Engineer: The target is a DUF1801 domain-containing protein: MHIEASDVADYIDKCPPKRQDALRILRDLALSIGEDVAENLEYGMPTYWTDGQVLCAFASQKHHMSLYLDVDLLASHRAAFGKLNCGKSCVRFTSLDKVPLDTVTAILTETRNRQAQAASKA

The starting design is a 90-residue minibinder: NKEKEKEKKLEKEAKKIFREVKKKIDEPSFKSFSESEKIKLLKEYIKKVAKLGYYVEGNEVIQAMGFSLEQPLRAQKIYDKELYEEMEKQ

Predicted complex (target, then binder):
């Protein structure tokens, strides 16, 4: 479902009420990865950026929420997500109870580290 | 009951359309598709699901196409914009 919003706070306010706390936790987690993390709705969903590259994104969809992560890092940490339904670049969930937030933090931290290293070599 | 049965029929039809595009995605030639070729196939899918008259979620087809980096997000933006535009034409 497309949600028209002016900013991420507005986006979350327009999501189903029972999803809002989970999305705010993910927002705080993404912003906590570094002081340089930028936030926008470039792709019609909360999207987070470091060094001009996508760090992660999340969306409220019809039957689930989706957290979009680096393809290679999601694959290498797949076991930590257990029986959660995952695409190649996303984790699908209906609540955060079974989402390993420590693993998400590790993936995002490594993603930012790789992006910072790539930028310093340019 | 009647609305529930109508919704079931539409979901069944949406699954049919998804299976048709999945056959193309599963062809060996798809592995060499560029981003633009994947987007072209996505737009064909959009036109078909738009005819159903309700929003069909795009996450599954976009993930099946195997976009990398930020491309799944770009594809989702295209999907949402063009699906609603196509539905308005119906």
């Amino acid at each position: 479902m497309h949600i028209e919003a002016s900013d991420v706070a507005d986006y979350i306010d327009k999501c189903p009420p029972k999803r809002q706390d989970a999305l705010r936790i993910l927002r705080d987690l993404a912003l906590s990865i570094g002081e340089d993390v930028a936030e926008n709705l470039e792709y019609g969903m909360p999207t987070y950026w470091t060094d001009g590259q996508v760090l992660c994104a999340f969306a409220s969809q019809k039957h689930h929420m989706s957290l979009y992560l680096d393809v290679d890092l999601l694959a290498s940490h797949r076991a930590a997500f257990g029986k959660l339904n995952c695409g190649k670049s996303c984790v699908r969930f209906t609540s955060l109870d079974k989402v390993p937030l420590d693993t998400v933090t590790a993936i995002l931290t490594e993603t930012r580290n790789r992006q910072a290293q790539a930028a310093s070599k340019a | 009951n009647k609305e529930k049965e109508k919704e079931k029929k539409l979901e069944k039809e949406a699954k049919k359309i998804f299976r048709e595009v999945k056959k193309k995605i599963d062809e060996p030639s798809f592995k060499s598709f560029s981003e633009s070729e994947k987007i072209k196939l996505l737009k064909e899918y959009i036109k078909k699901v738009a005819k159903l008259g309700y929003y069909v979620e795009g996450n599954e087809v976009i993930q099946a196409m195997g976009f990398s980096l930020e491309q799944p997000l770009r594809a989702q933006k295209i999907y949402d914009k063009e699906l609603y535009e196509e539905m308005e034409k119906q």

Where do they meet?

Analyst: The site spans target strands carrying Trp49, Val54, Tyr68 and Arg92, and loops around Met1, Tyr43, Lys62 and Ser89. The binder covers it with helices 4 and 5 and a loop. Every structure here, and every gain, loss or tie, is a computational estimate rather than a measurement.

Engineer: Taking that binder as the parent sequence, do Asn59 to Asp and Lys77 to Phe together help or hurt?

Analyst: They are predicted to help. In helix 4, Asn59 hydrogen-bonds to target Tyr68 and Arg92, whereas Asp forms a salt bridge with Arg92 and a hydrogen bond to His64. In helix 5, Phe77 gives up lysine's salt bridge to target Glu42 and lies against Tyr43 and Gly44. Either the new charge pair or the aromatic packing could be responsible. Both swaps enter the parent sequence.

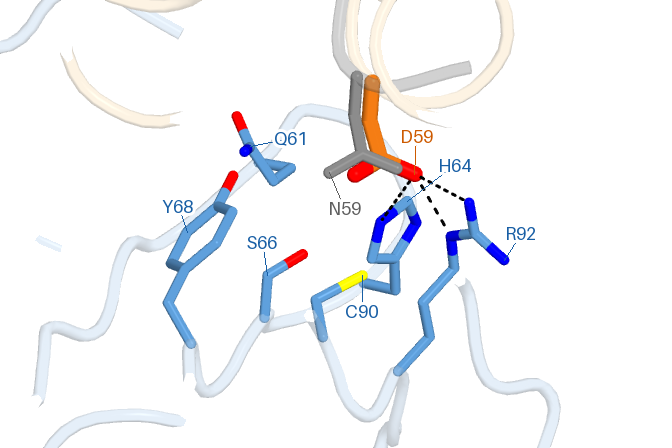
Binder Asn59 to Asp, with the old side chain gray, the new one orange, and target residues including His64, Tyr68 and Arg92 blue. Dashes in these pictures mark polar contacts in a single prediction; the text goes by what most predictions agree on, which may be fewer bonds.

Engineer: Is Glu57 to Asp likely to be harmful to binding?

Analyst: Yes, it is predicted to be harmful. From the binder's loop, Glu57 touches target Gln61, Lys62 and His64 and hydrogen-bonds to the Lys62 backbone. The variant cannot be placed reliably on the target. Asp keeps the charge but is one carbon shorter, so reach may matter here.

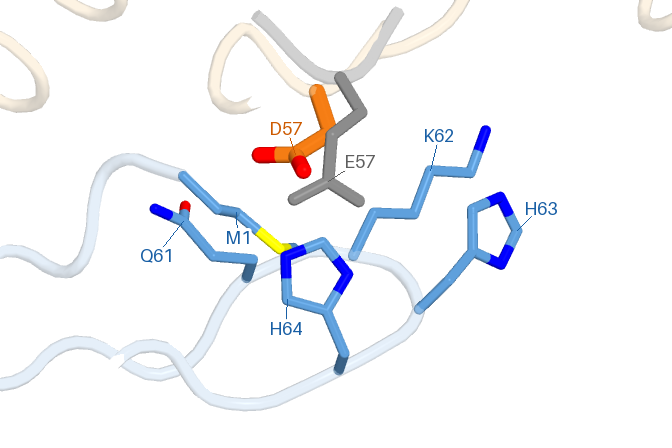
Glu57 to Asp, overlaid on the parent pose near target Gln61, Lys62 and His64.

Engineer: Would Gln76 to Met help or hurt the interaction with the target?

Analyst: Hurt, according to the prediction. Gln76 in helix 5 rests against target Met45, so a hydrophobic replacement looks reasonable, yet the variant's binding position is uncertain. That contact doesn't explain the loss, and Gln76 stays.

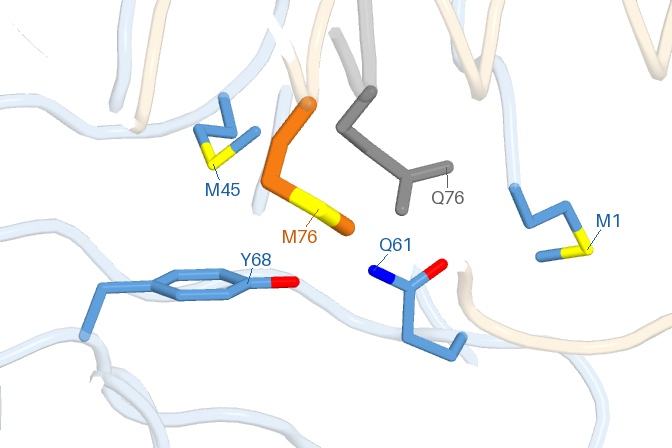
Gln76 to Met, with target Met1, Met45, Gln61 and Tyr68.

Engineer: What happens to binding in the variant with Glu70 to Asp and Asp80 to Leu?

Analyst: It is expected to fall sharply, and no dependable arrangement emerges. In helix 5, Glu70 hydrogen-bonds to target Tyr43 and touches Val54, while Asp80 hydrogen-bonds to the backbone of target Met1. Asp may fall short at the first position, and leucine's side chain cannot hydrogen-bond at the second, but their effects can't be separated.

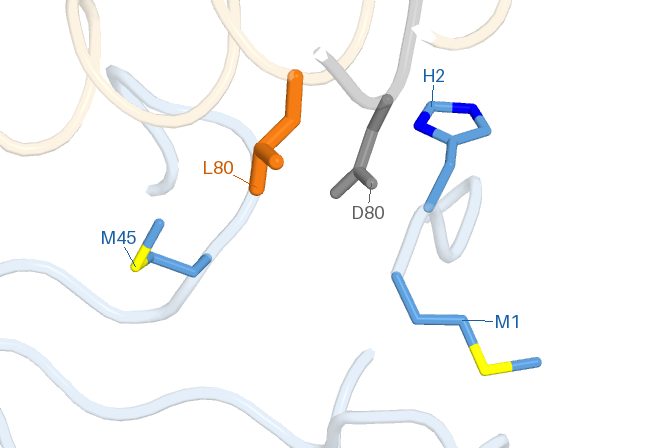
Asp80 to Leu, overlaid on the parent pose near target Met1, His2 and Met45.

Engineer: Do Glu11 to Pro and Asp80 to Glu help or hurt?

Analyst: Neither, as modelled. Position 11 in helix 1 has no lasting contact with the target before or after. Glu80 keeps the hydrogen bond to the target's Met1 backbone and adds one to the His2 backbone, though other contacts come and go. Either acid seems acceptable there, and the parent sequence is unchanged.

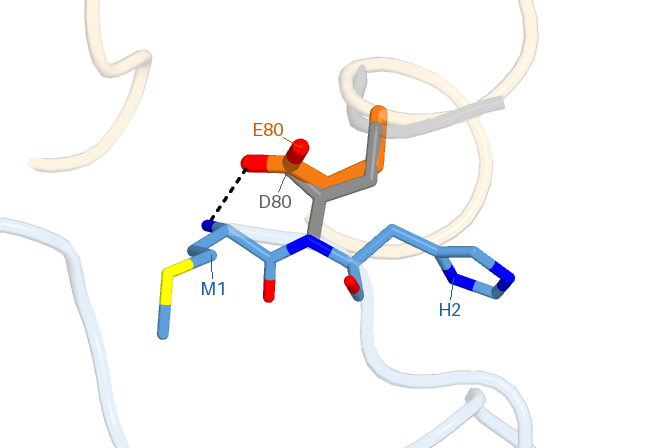
Asp80 to Glu, with target Met1 and His2.

Engineer: Are Gln63 to Asn and Arg74 to Ala likely to be harmful?

Analyst: Yes, the predicted harm is large. Gln63 in helix 4 hydrogen-bonds to the backbone of target Lys88 and Ser89 and to the Ser89 side chain. Arg74 in helix 5 leans on target Tyr43. With both shortened, the binder finds no convincing placement, and either loss could be the cause.

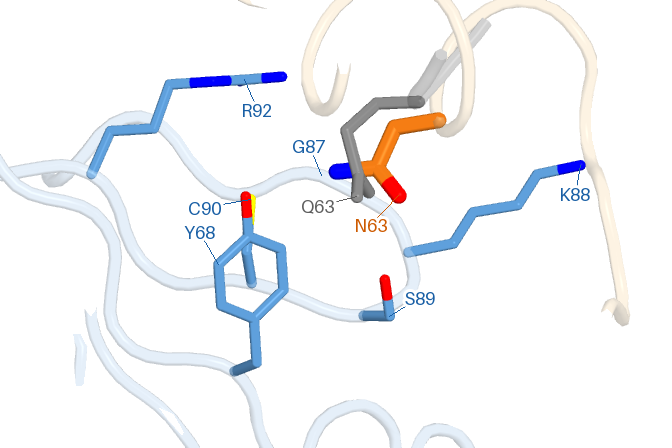
Gln63 to Asn, overlaid on the parent pose near target Gly87, Lys88 and Ser89.

Engineer: Would Glu57 to Pro with Glu70 to Tyr help or hurt the interaction?

Analyst: Hurt badly, in the prediction, which leaves the complex unresolved. Proline cannot reproduce glutamate's hydrogen bond to the target's Lys62 backbone, and it restricts the loop. Tyrosine may be too bulky beside target Tyr43 and Val54. Neither swap can be blamed individually.

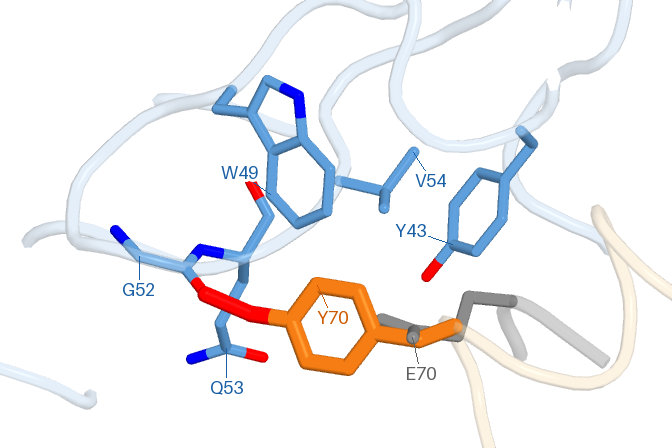
Glu70 to Tyr, with target Tyr43, Trp49 and Val54.

Engineer: What happens to binding in the Phe77 to Tyr variant?

Analyst: It is expected to stay put. Both rings lie against target Tyr43 and Gly44, and the added hydroxyl finds no hydrogen-bond partner on the target. The shared ring probably does the work. The parent sequence keeps Phe.

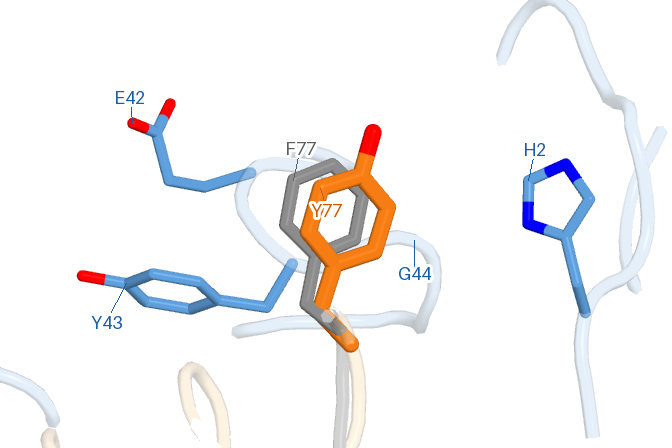
Phe77 to Tyr, with target Glu42, Tyr43 and Gly44.

Engineer: Does Glu70 to Lys help or hurt?

Analyst: It hurts predicted binding, and the variant's position is unclear. Glutamate can accept a hydrogen bond from the hydroxyl of target Tyr43. Lysine reverses the charge and cannot act as that acceptor, which may account for the decline.

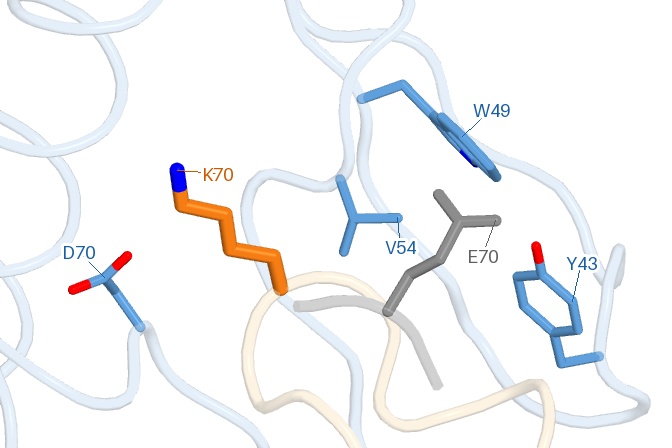
Glu70 to Lys, overlaid on the parent pose near target Tyr43, Trp49 and Val54.

Engineer: Is Leu73 to Val likely to be harmful to binding?

Analyst: Yes, it is computed to be very harmful. Leu73 in helix 5 nestles among target Tyr43, Met45, Val54, Ala57 and Tyr68. The variant yields no trustworthy complex. Valine is shorter and less suited to helices, so it probably fills this hydrophobic pocket poorly.

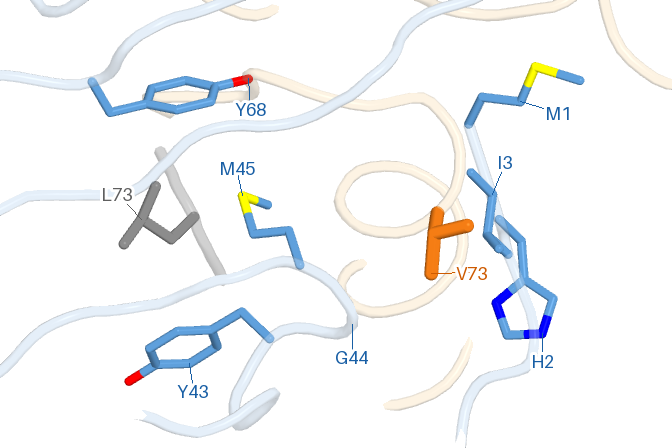
Leu73 to Val, overlaid on the parent pose near target Tyr43, Met45 and Tyr68.

Engineer: Would Glu70 to Phe with Leu73 to Trp help or hurt?

Analyst: Hurt, by a wide predicted margin, with no settled placement. Phe cannot keep the hydrogen bond to target Tyr43, and Trp may overfill the pocket that holds leucine. The rings would sit about a helical turn apart and could also crowd each other, though their separate costs are unknown.

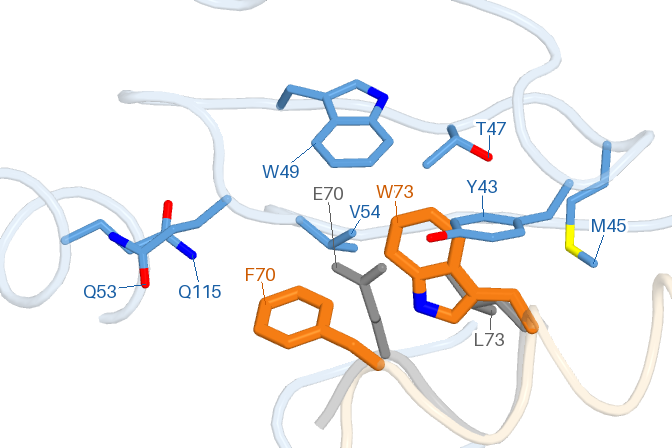
Leu73 to Trp and Glu70 to Phe, overlaid on the parent pose near target Tyr43, Met45, Trp49 and Val54.

Engineer: What happens to binding with Glu11 to Leu and Gln63 to Thr?

Analyst: Modelled binding drops steeply, and the fit becomes uncertain. Threonine is probably too short to reproduce glutamine's hydrogen bonds to target Lys88 and Ser89. Binder position 11 makes no steady contact in the parent sequence and tolerates proline in an earlier variant, so suspicion falls on position 63, without proof.

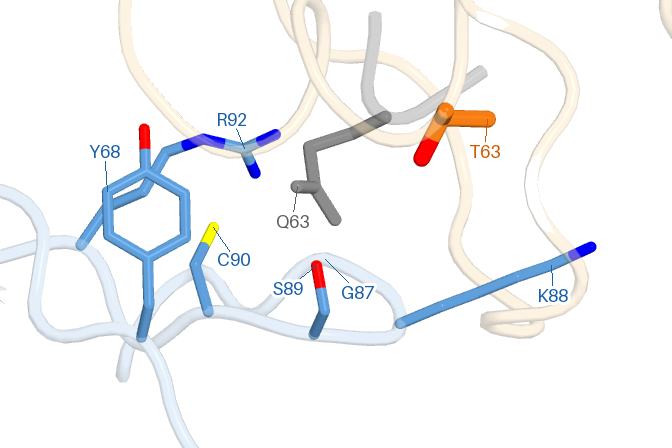
Gln63 to Thr, overlaid on the parent pose near target Lys88, Ser89 and Cys90.

Engineer: Do Glu7 to Asp and Glu70 to Asp help or hurt?

Analyst: They are predicted to hurt greatly. Glu7 in helix 1 has no persistent target contact, while Glu70 reaches target Tyr43. Both variants containing Asp70 lack a reliable placement, which suggests that charge without glutamate's length is insufficient, although each carries a second swap.

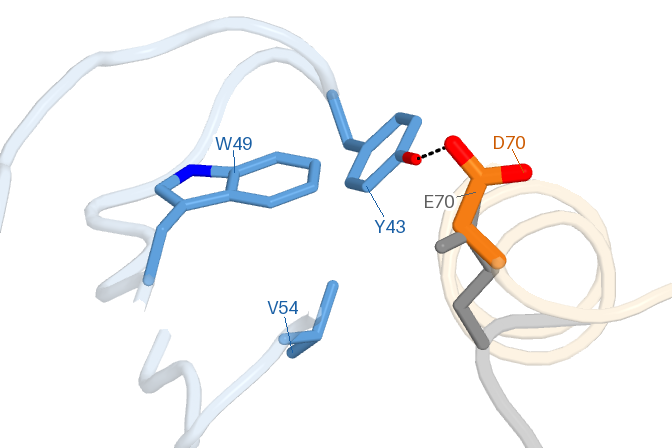
Glu70 to Asp, with target Tyr43, Trp49 and Val54.

Engineer: Are Tyr54 to Val and Gln63 to Asn likely to be harmful?

Analyst: Yes, binding is expected to weaken. The binder's loop residue Tyr54 only grazes target Lys62, and Val makes no steady contact. Asn63 still touches target Gly87 but loses Cys90 and the hydrogen bonds to Lys88 and Ser89. That fits a need for glutamine's reach, though the loop swap may contribute.

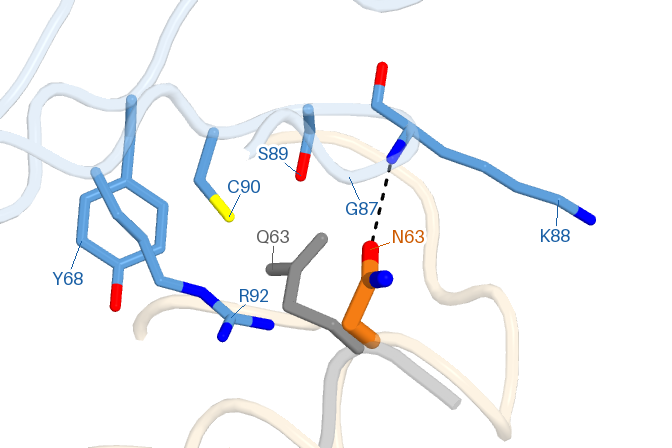
Gln63 to Asn, with target Gly87, Lys88, Ser89 and Cys90.

Engineer: Would Pro72 to Thr help or hurt the interaction with the target?

Analyst: Help, and the predicted gain is large. Pro72 in helix 5 scarcely reaches target Ser89. Threonine hydrogen-bonds to that serine and packs against target Tyr68, plausibly because it offers both a hydroxyl and a methyl group. Removing proline may also steady the helix. The binder's loop sheds some contacts with target Gln61 and Lys62, but Thr72 joins the parent sequence.

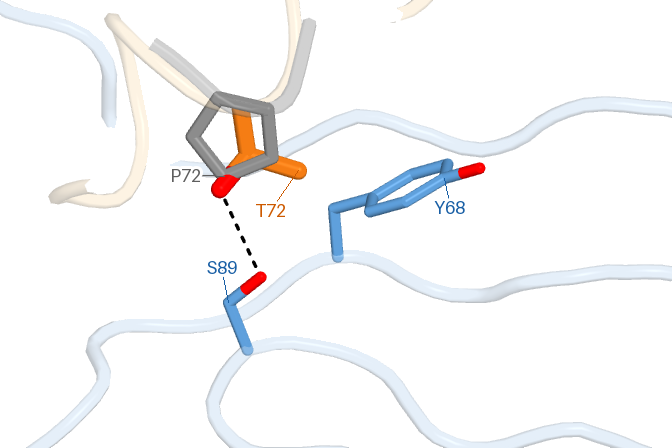
Pro72 to Thr, with target Tyr68 and Ser89.

Engineer: What happens to binding when this parent sequence takes Glu57 to Val and Leu69 to Val?

Analyst: It goes far down in the prediction. Val57 still touches target Lys62 but loses the hydrogen bonds to the Lys62 and His63 backbone. In helix 5, binder Leu69 covers target Val54, Tyr68, Leu69 and Asp70, and valine no longer reaches Tyr68 or Asp70. Lost hydrogen bonds and thinner packing may both contribute.

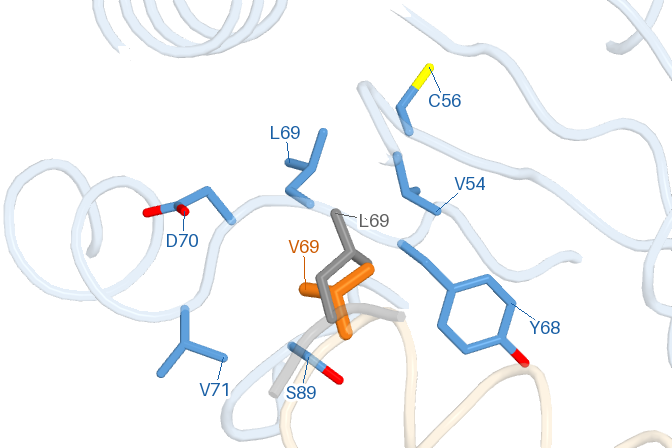
Binder Leu69 to Val, with target Val54, Tyr68, Leu69 and Asp70.

Engineer: Does Asp59 to Thr help or hurt?

Analyst: It hurts computed binding severely. The salt bridge to target Arg92 disappears, and Thr merely brushes the target stretch from Gly87 to Cys90. The binder shifts, with its Glu57 leaving target Lys62, and new contacts at target His2 and Arg92 don't compensate. This single swap suggests that the charge pair helps hold the binder in register.

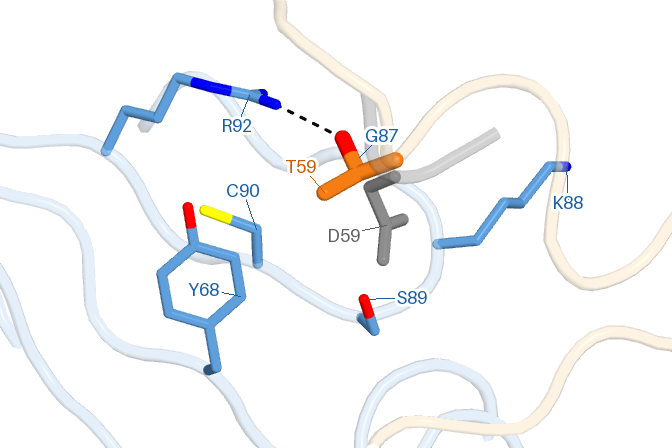
Asp59 to Thr near target Ser89, Cys90 and Arg92, with the old binder overlaid on the new pose.

Engineer: Are Glu57 to Gln and Thr72 to Leu likely to be harmful?

Analyst: Yes, a large loss is predicted. Gln57 keeps none of glutamate's steady contacts with target Lys62 and His63. Leu72 still meets target Tyr68 but has no hydroxyl for Ser89. The binder moves, and its Gln63 loses the hydrogen bonds to the target's Lys88 and Ser89 backbone. Either swap could start that movement, and neither is kept.

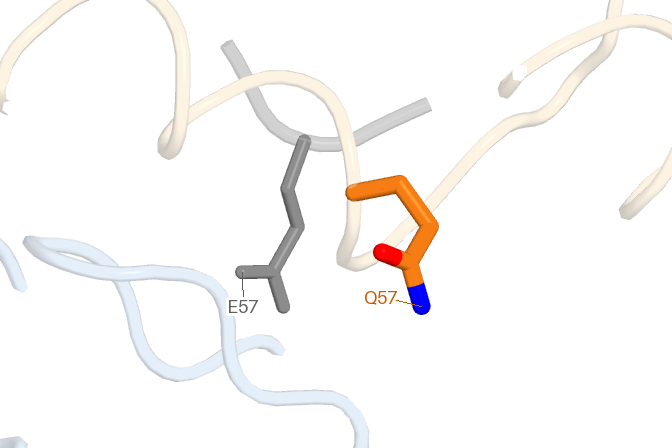
Glu57 to Gln, with the old binder overlaid on the new pose and no target residue close enough to draw.

Engineer: Which design comes out best overall?

Analyst: The one carrying Asn59 to Asp, Pro72 to Thr and Lys77 to Phe. It has a confidently modelled interface and is predicted to bind far better than the start: NKEKEKEKKLEKEAKKIFREVKKKIDEPSFKSFSESEKIKLLKEYIKKVAKLGYYVEGDEVIQAMGFSLEQTLRAQFIYDKELYEEMEKQ

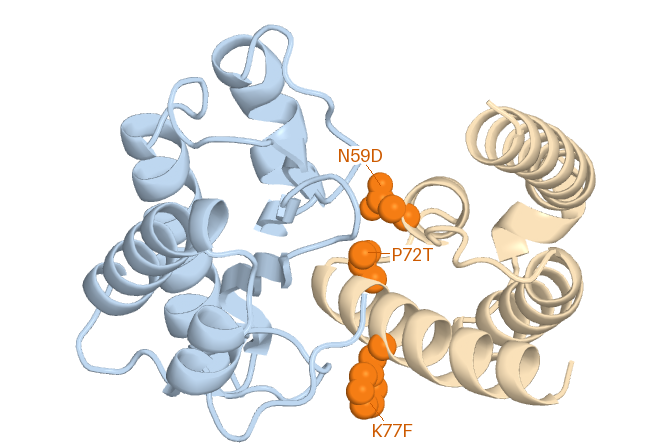
The whole final complex, with the target pale blue, the binder pale orange, and the changed side chains Asp59, Thr72 and Phe77 as orange spheres.

Engineer: What does this target want from a binder?

Analyst: The predictions favor a closely fitted hydrophobic center on helix 5. Binder Leu73 fills the pocket lined by target Tyr43, Met45, Val54 and Tyr68, with binder Leu69 alongside and Phe or Tyr at 77 against target Tyr43 and Gly44.

Around that center, they favor polar side chains of particular lengths: Asp59 for target Arg92, Thr72 for target Ser89, Glu70 for target Tyr43, and Glu57 for the target's Lys62 backbone. Gln63 also appears important for the target's Ser89 loop, though that evidence comes from paired swaps. Binder position 76 prefers Gln to Met, and 80 seems to accept either acid.

They disfavor shortening Glu57, Gln63, Glu70 or Leu73, removing the negative charge at 59, and reversing it at 70. Variants with large rings at 70 or 73, or with hydrophobic groups in place of hydrogen-bonding ones, also fare poorly, though always alongside another swap.